Target, a bacterial DUF5666 domain-containing protein: MQRLTLFAAGLVLSTGALAHHGWSEYQSDKPLDLSGTIEQAGYEQPHGFVRLKTADNKTWLVVLAPPSRMESRGLAREMLKPGQRATVHGYPHRSKSDELRAENITIEGKKTELR
Starting binder, a minibinder of 87 residues: SAEEEALRRLEALLKQDLPPPMFYSELEDIIDMVLYGRVSAKALVEFIRELDEFLEREGGRMSKREVVRAAFERFRDFMREYRRRNQ

Every structure here, and every gain, loss or tie in binding, is a computer estimate and not a laboratory measurement.

The site on the target combines a few greasy surfaces with many polar and charged groups. Trp23 and Ser24 lie in a short helix beside the loop residues His20, His21 and Gly22. Ser68, Arg69, Glu71, Ser72 and Arg73 form a second helical patch, with Pro66 just before it. Tyr91 and Arg101 come from strands, and Gln45, His47 and Arg115 from loops.

The binder meets this surface mainly with its helix 2. Met22 packs against Trp23, Ser28, Tyr91 and Arg115, while Glu26, Glu28 and Asp29 form salt bridges with Arg69 and Arg101. Asp32 hydrogen-bonds to Gln45 and Ser68. Helix 3 adds Leu44, Val45 and Ile48 against Ser68 and its neighbours, and Asp52 pairs with Arg73. Each candidate below is one change to the parent, the best design so far, which at first is the starting binder.

## Candidate 1: E26Q

Due to E26Q, the interaction is predicted to be severely undermined, and the parent stays. Glu26, in helix 2, packs on the target's Gly22, hydrogen-bonds to the backbone of Trp23 and forms a salt bridge with Arg101. Gln26 gives no reliable model of the complex, so its contacts cannot be read. Glutamine is similar in size but uncharged, so the loss of the ionic partner for Arg101 is a likely reason.

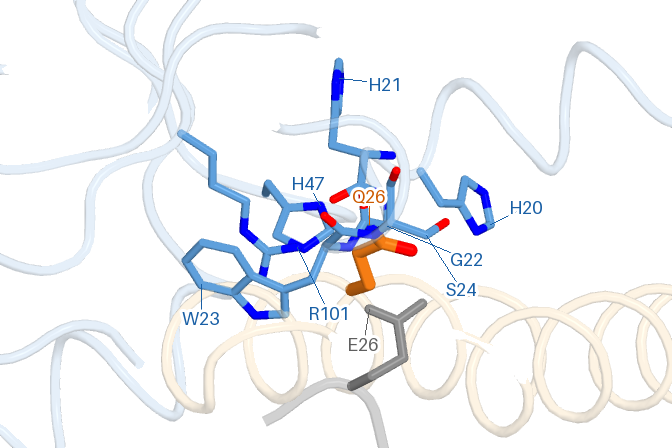
E26Q, laid onto the earlier design's pose, with the old side chain in gray, the new one in orange and target residues, including Trp23 and Arg101, in blue. The close-ups each come from a single predicted structure, whose polar contacts are dashed; the text counts only contacts that most of the models share.

## Candidate 2: D32E

The D32E variant looks like a far worse binder than the parent, by prediction, and is set aside. Asp32, further along helix 2, hydrogen-bonds to the target's Gln45 and Ser68 and packs on Pro66. With Glu32 the modelling settles on no trustworthy arrangement. The charge is unchanged, so the longer side chain may be what fits poorly here.

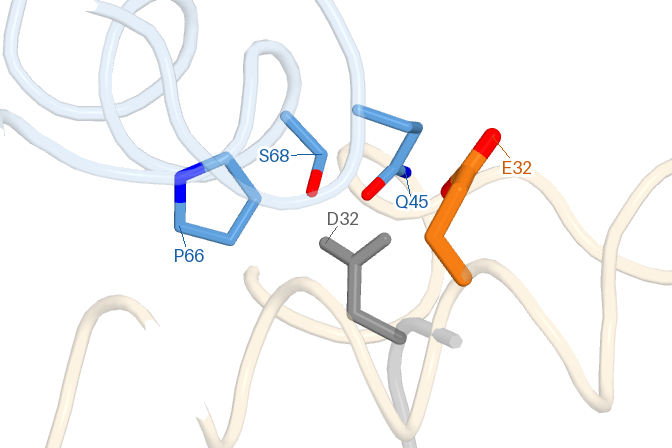
D32E, laid onto the earlier design's pose, near the target's Gln45, Pro66 and Ser68.

## Candidate 3: L18R

For the L18R variant, the predicted strength of binding shrinks sharply, so the parent is kept. Leu18 sits in the loop before helix 2 and rests against the target's Trp23 and Ser24. Arg18 leaves the complex without a dependable model. A plausible reason is that a charged side chain is a poor substitute for a greasy one beside tryptophan.

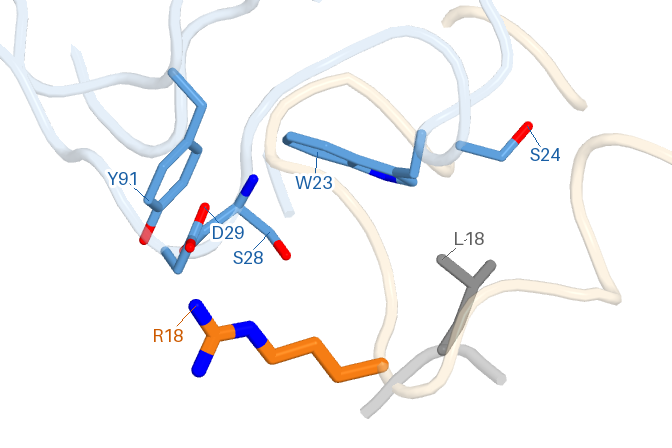
L18R, laid onto the earlier design's pose, near the target's Trp23, Ser24 and Tyr91.

## Candidate 4: S25D

The S25D variant's predicted binding to the target falls far short of the parent's, and the parent remains. Ser25, in helix 2, hydrogen-bonds to the target's Trp23, packs on Trp23 and Arg115, and makes a backbone hydrogen bond to Arg69. Asp25 keeps all of these and adds salt bridges with Arg69 and Arg101, while the binder shifts and Asp29 gains packing on His47. On contacts alone this should help; they do not explain the drop.

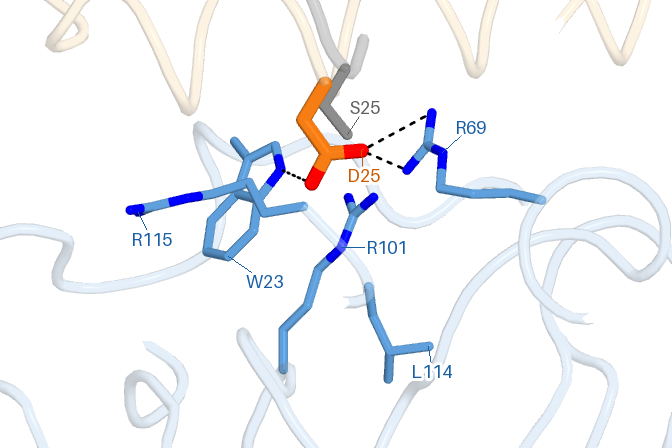
S25D near the target's Trp23, Arg69, Arg101 and Arg115.

## Candidate 5: R9S

Due to R9S, the interaction is predicted to be essentially undisturbed; with no gain, the parent stays. Arg9, in helix 1, hydrogen-bonds to the target's His20 and packs on it. Ser9 has no lasting contact with the target. Gln16 also loses its hydrogen bond and packing with Ser24, while Met33 picks up Pro46. The small, polar replacement costs little, which suggests that the contact with His20 matters little to the prediction.

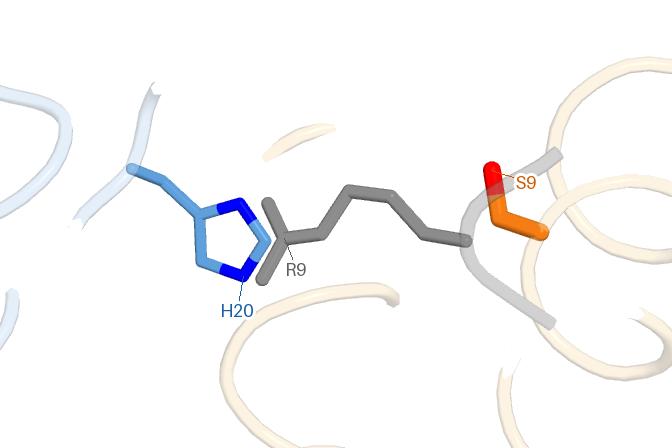
R9S near the target's His20.

## Candidate 6: E26M

The E26M variant looks like a far worse binder than the parent in the modelling, and is not carried forward. The parent's Glu26 holds the target's Gly22, the backbone of Trp23 and Arg101. Met26 yields no arrangement that can be trusted. Methionine is greasy and uncharged, so it cannot form a salt bridge with Arg101, which probably contributes.

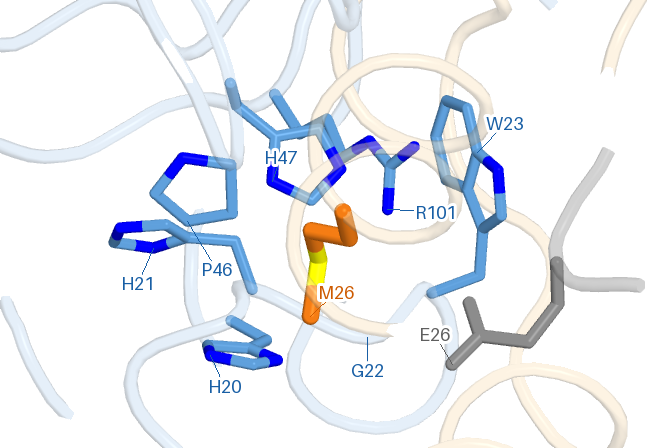
E26M, laid onto the earlier design's pose, near the target's Gly22, Trp23, His47 and Arg101.

## Candidate 7: E28Y

For the E28Y variant, the expected strength of binding shrinks, and the parent stands. Glu28, in helix 2, makes a salt bridge with the target's Arg69. Tyr28 only grazes that arginine. Two contacts elsewhere also go: Arg9's hydrogen bond to His20 and Glu26's salt bridge with Arg101. Tyrosine brings an aromatic ring but no negative charge, a likely handicap opposite arginine.

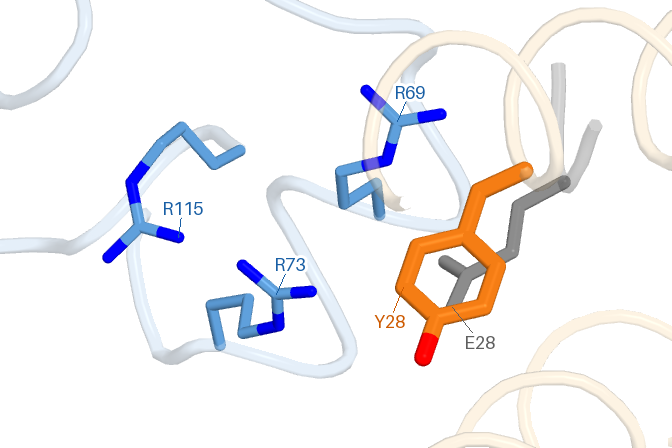
E28Y near the target's Arg69, Arg73 and Arg115.

## Candidate 8: M22T

The M22T variant's computed binding to the target is far weaker than the parent's, and the parent is retained. Met22, near the start of helix 2, packs on the target's Trp23, Ser28, Tyr91 and Arg115. Thr22 leaves no clear picture of the complex. Threonine is smaller and more polar, so it probably covers the two aromatic residues less well.

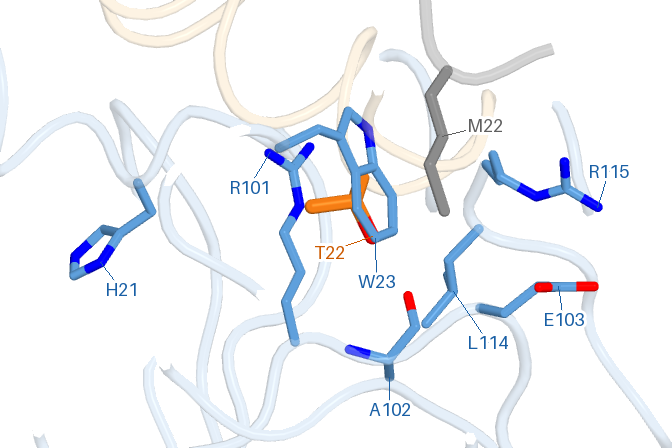
M22T, laid onto the earlier design's pose, near the target's Trp23, Arg101, Glu103 and Arg115.

## Candidate 9: E28D

Due to E28D, the interaction is badly undermined, according to the prediction, and the parent stays. Glu28 reaches the target's Arg69 through a salt bridge. For Asp28 the model gives no convincing placement of the binder. The negative charge survives but the side chain is shorter, so reach may matter at this position as well as charge.

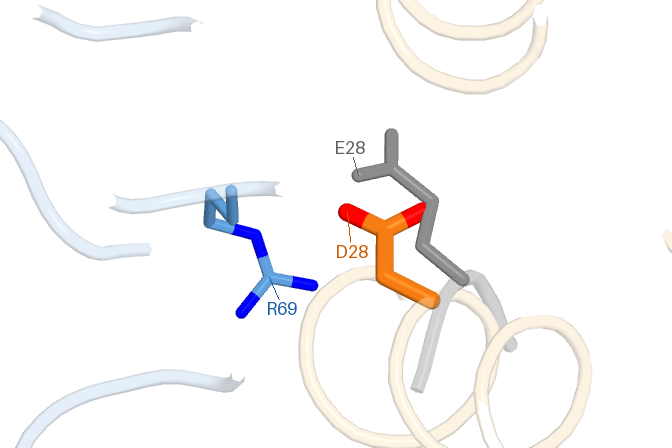
E28D, laid onto the earlier design's pose, near the target's Arg69.

## Candidate 10: R49L

The R49L variant looks like a much worse binder than the parent, as modelled, and is dropped. Arg49, in helix 3, packs on the target's Ser72. Leu49 keeps no stable contact, and the whole binder takes up a different placement. Swapping a charged side chain for a greasy one may disfavour the original arrangement, though one lost contact with a serine hardly accounts for so large a fall.

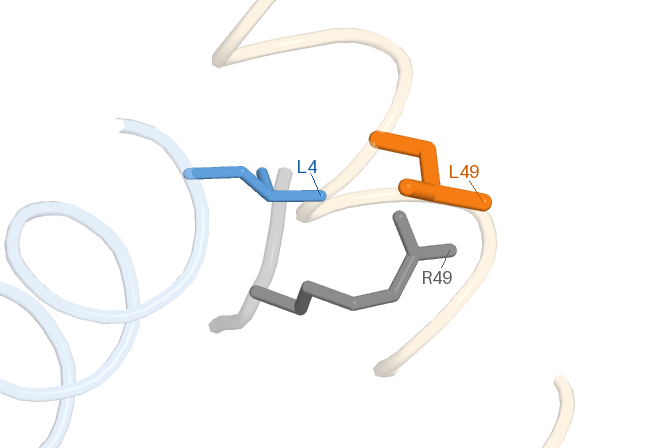
R49L, with the old binder laid onto the new pose, near the target's Leu4.

## Candidate 11: R9W

For the R9W variant, the predicted strength of binding persists at about the parent's level, so the parent is kept. Arg9's hydrogen bond and packing with the target's His20 disappear, and Trp9 merely brushes Leu13. Gln16 lets go of Ser24, and Glu26 loses its salt bridge with Arg101, while Met33 gains His20. A large aromatic side chain does about as well here as a small polar one, which suggests a tolerant position.

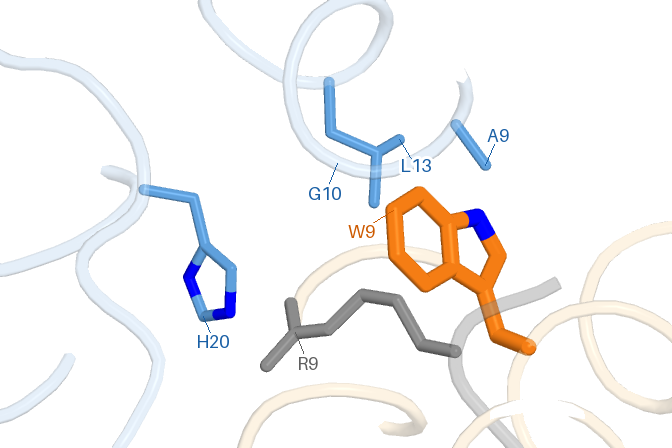
R9W near the target's Ala9, Gly10, Leu13 and His20.

## Candidate 12: R9A

The R9A variant's predicted binding to the target roughly parallels the parent's, and the parent stays. Ala9 makes no lasting contact where Arg9 hydrogen-bonds to and packs on His20. As with Trp9, Gln16 loses Ser24 and Glu26 loses its salt bridge with Arg101; Met33 gains Pro46. Even a tiny, nonpolar side chain is tolerated, so the arginine seems to contribute little.

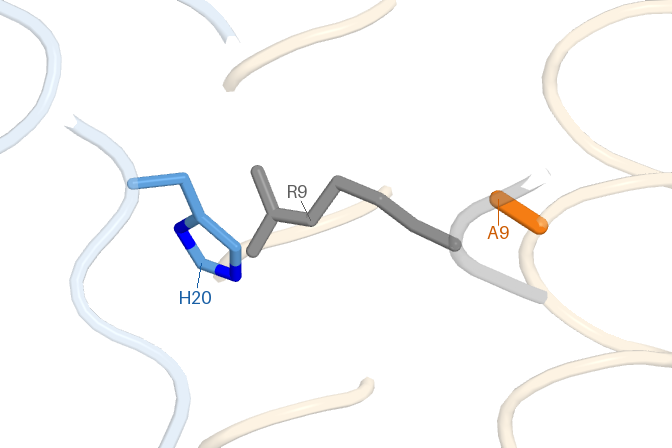
R9A near the target's His20.

## Candidate 13: E26D

Due to E26D, the interaction is predicted to be reinforced, and this variant becomes the new parent. Asp26 keeps what Glu26 has: packing on the target's Gly22, the hydrogen bond to the backbone of Trp23 and the salt bridge with Arg101. It also packs on Trp23. The binder shifts, Asp29 gains packing on His47, and Ser25 loses its packing on Trp23. A shorter side chain with the same charge may suit this close contact better.

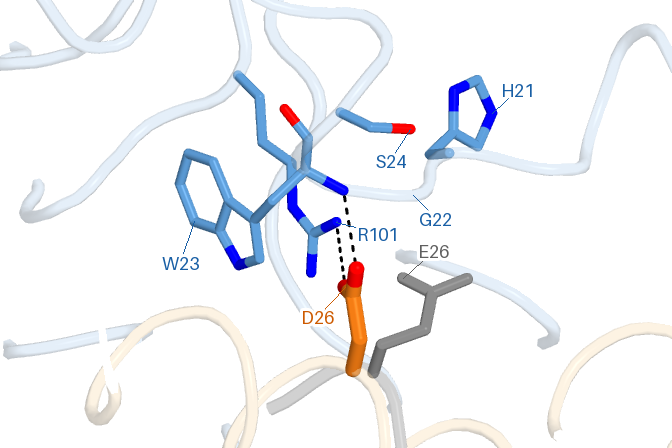
E26D near the target's Gly22, Trp23, Ser24 and Arg101.

## Candidate 14: M22F

The M22F variant looks like a better binder than the parent, again by prediction, and replaces it, so Asp26 and Phe22 are both carried forward. In the parent, Met22 packs on the target's Trp23, Ser28 and Tyr91; Phe22 keeps these and adds Arg115. The binder shifts, Ser25 packs on Trp23 again, and Pro21 loses Arg115. An aromatic ring is well suited to packing against tryptophan and tyrosine, a likely source of the gain.

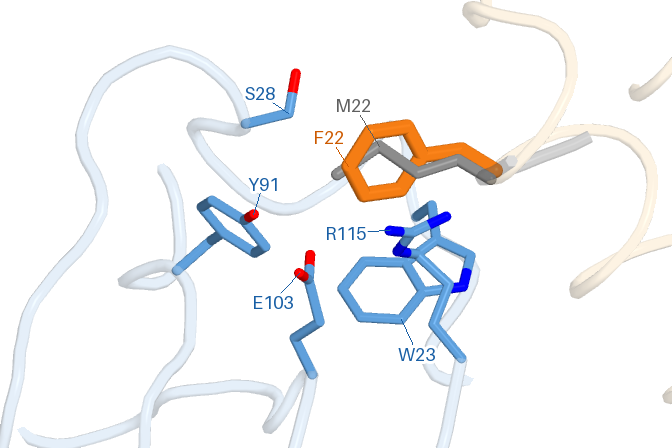
M22F near the target's Trp23, Ser28, Tyr91 and Arg115.

## Candidate 15: D32E

For the D32E variant, now built on the Asp26 and Phe22 parent, the predicted strength of binding shrinks, and the parent holds. Glu32 keeps the hydrogen bonds to the target's Gln45 and Ser68 and the packing on Pro66, and adds packing on Gln45 and Ser68 and a hydrogen bond to Ser68's backbone. Yet the binder shifts. Ile48 gains Ser68, but Gln16 loses its packing on Ser24, Leu44 loses Ser68 and Val45 loses Ser72. The extra length may cost more around it than it earns.

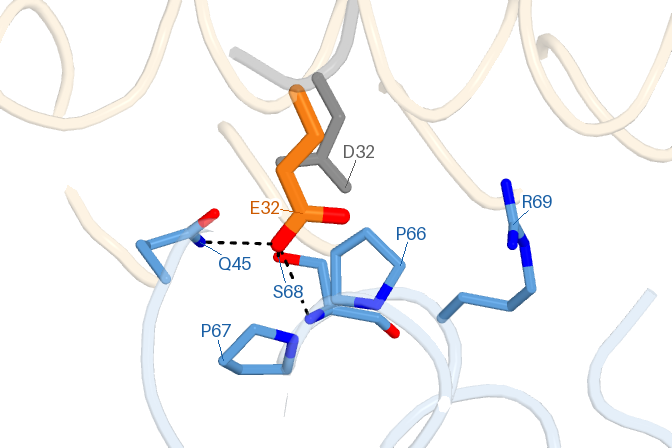
D32E near the target's Gln45, Pro66, Ser68 and Arg69.

## Candidate 16: S25G

The S25G variant's predicted binding to the target underperforms the parent's, and the parent stays. Ser25 hydrogen-bonds to the target's Trp23 and packs on Trp23 and Arg115; Gly25 retains only the backbone hydrogen bond to Arg69, and the binder shifts. Glycine has no side chain to replace those contacts, which probably explains the loss.

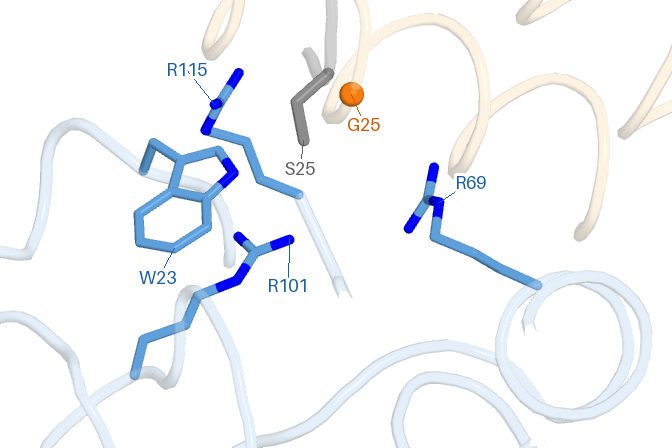
S25G near the target's Trp23, Arg69, Arg101 and Arg115.

## Candidate 17: Q16E

Due to Q16E, the interaction is left more or less undisturbed, on the computed estimate, and the parent is kept. Gln16, in the loop after helix 1, hydrogen-bonds to the target's Ser24 and packs on it. Glu16 does the same after a small shift of the binder. Serine is polar and uncharged, so it can plausibly accept either partner.

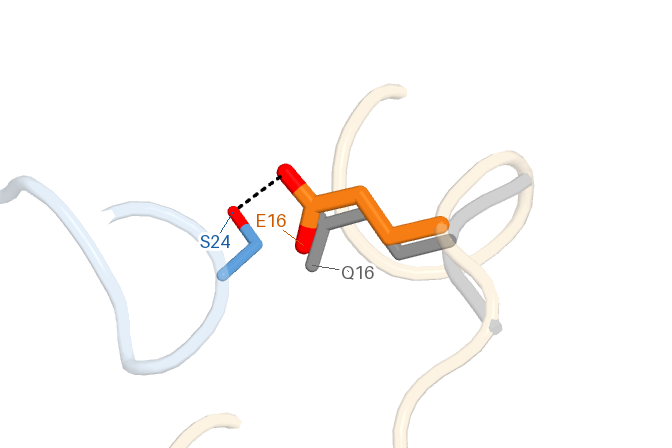
Q16E near the target's Ser24.

## Candidate 18: A41F

The A41F variant looks like a far worse binder than the parent, as predicted, and the parent stands. Ala41, in helix 3, has no lasting contact with the target, and neither does Phe41. The binder shifts, however, and Leu44 loses Ser68 while Val45 loses Ser68 and Glu71. The much bulkier side chain may disturb how helix 3 sits.

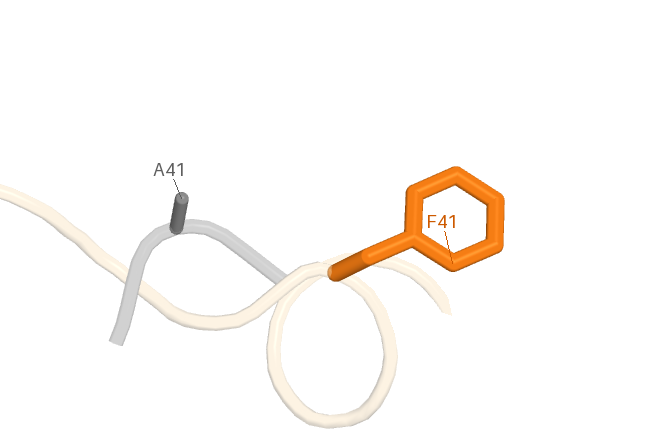
A41F, with the old binder laid onto the new pose and no target residue close enough to be drawn.

## The best design

The best design is the starting binder with E26D/M22F, predicted to bind better than the start: SAEEEALRRLEALLKQDLPPPFFYSDLEDIIDMVLYGRVSAKALVEFIRELDEFLEREGGRMSKREVVRAAFERFRDFMREYRRRNQ

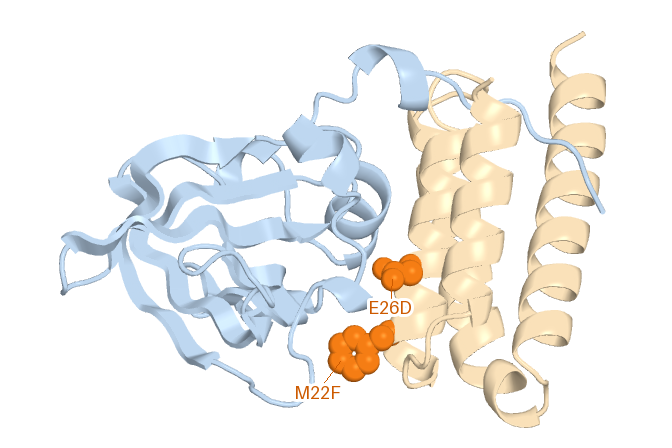
The whole final complex, with the target in pale blue, the binder in pale orange and the side chains that differ from the start as orange spheres.

## What this target wants from a binder

The predictions favor a helix 2 that is greasy at one end and acidic along its length. Position 22, against Trp23 and Tyr91, favors a large hydrophobic side chain: phenylalanine does better than methionine, and threonine does badly. Position 18 favors leucine over arginine beside Trp23.

Position 26 favors a negative charge facing Arg101, and the shorter aspartate over glutamate; glutamine and methionine fare far worse. Position 28 favors glutamate for Arg69, since both aspartate and tyrosine lose. Position 32 favors aspartate, with glutamate worse in two different parents. The best length for an acid therefore changes from one position to the next. Position 25 favors serine: glycine gives up contacts, while aspartate fails for reasons its contacts do not show. Asp29 and Asp52 also pair with target arginines, but neither is tested.

Position 9 accepts serine, tryptophan or alanine with little change, and position 16 accepts glutamate, so neither seems to carry much of the predicted binding. On helix 3, the predictions warn against leucine at 49 and a bulky phenylalanine at 41, even though residue 41 does not touch the target. What to avoid, then, is losing the acids that face arginine, putting charge or small polar groups where the aromatics need cover, and judging a change by its count of new contacts alone.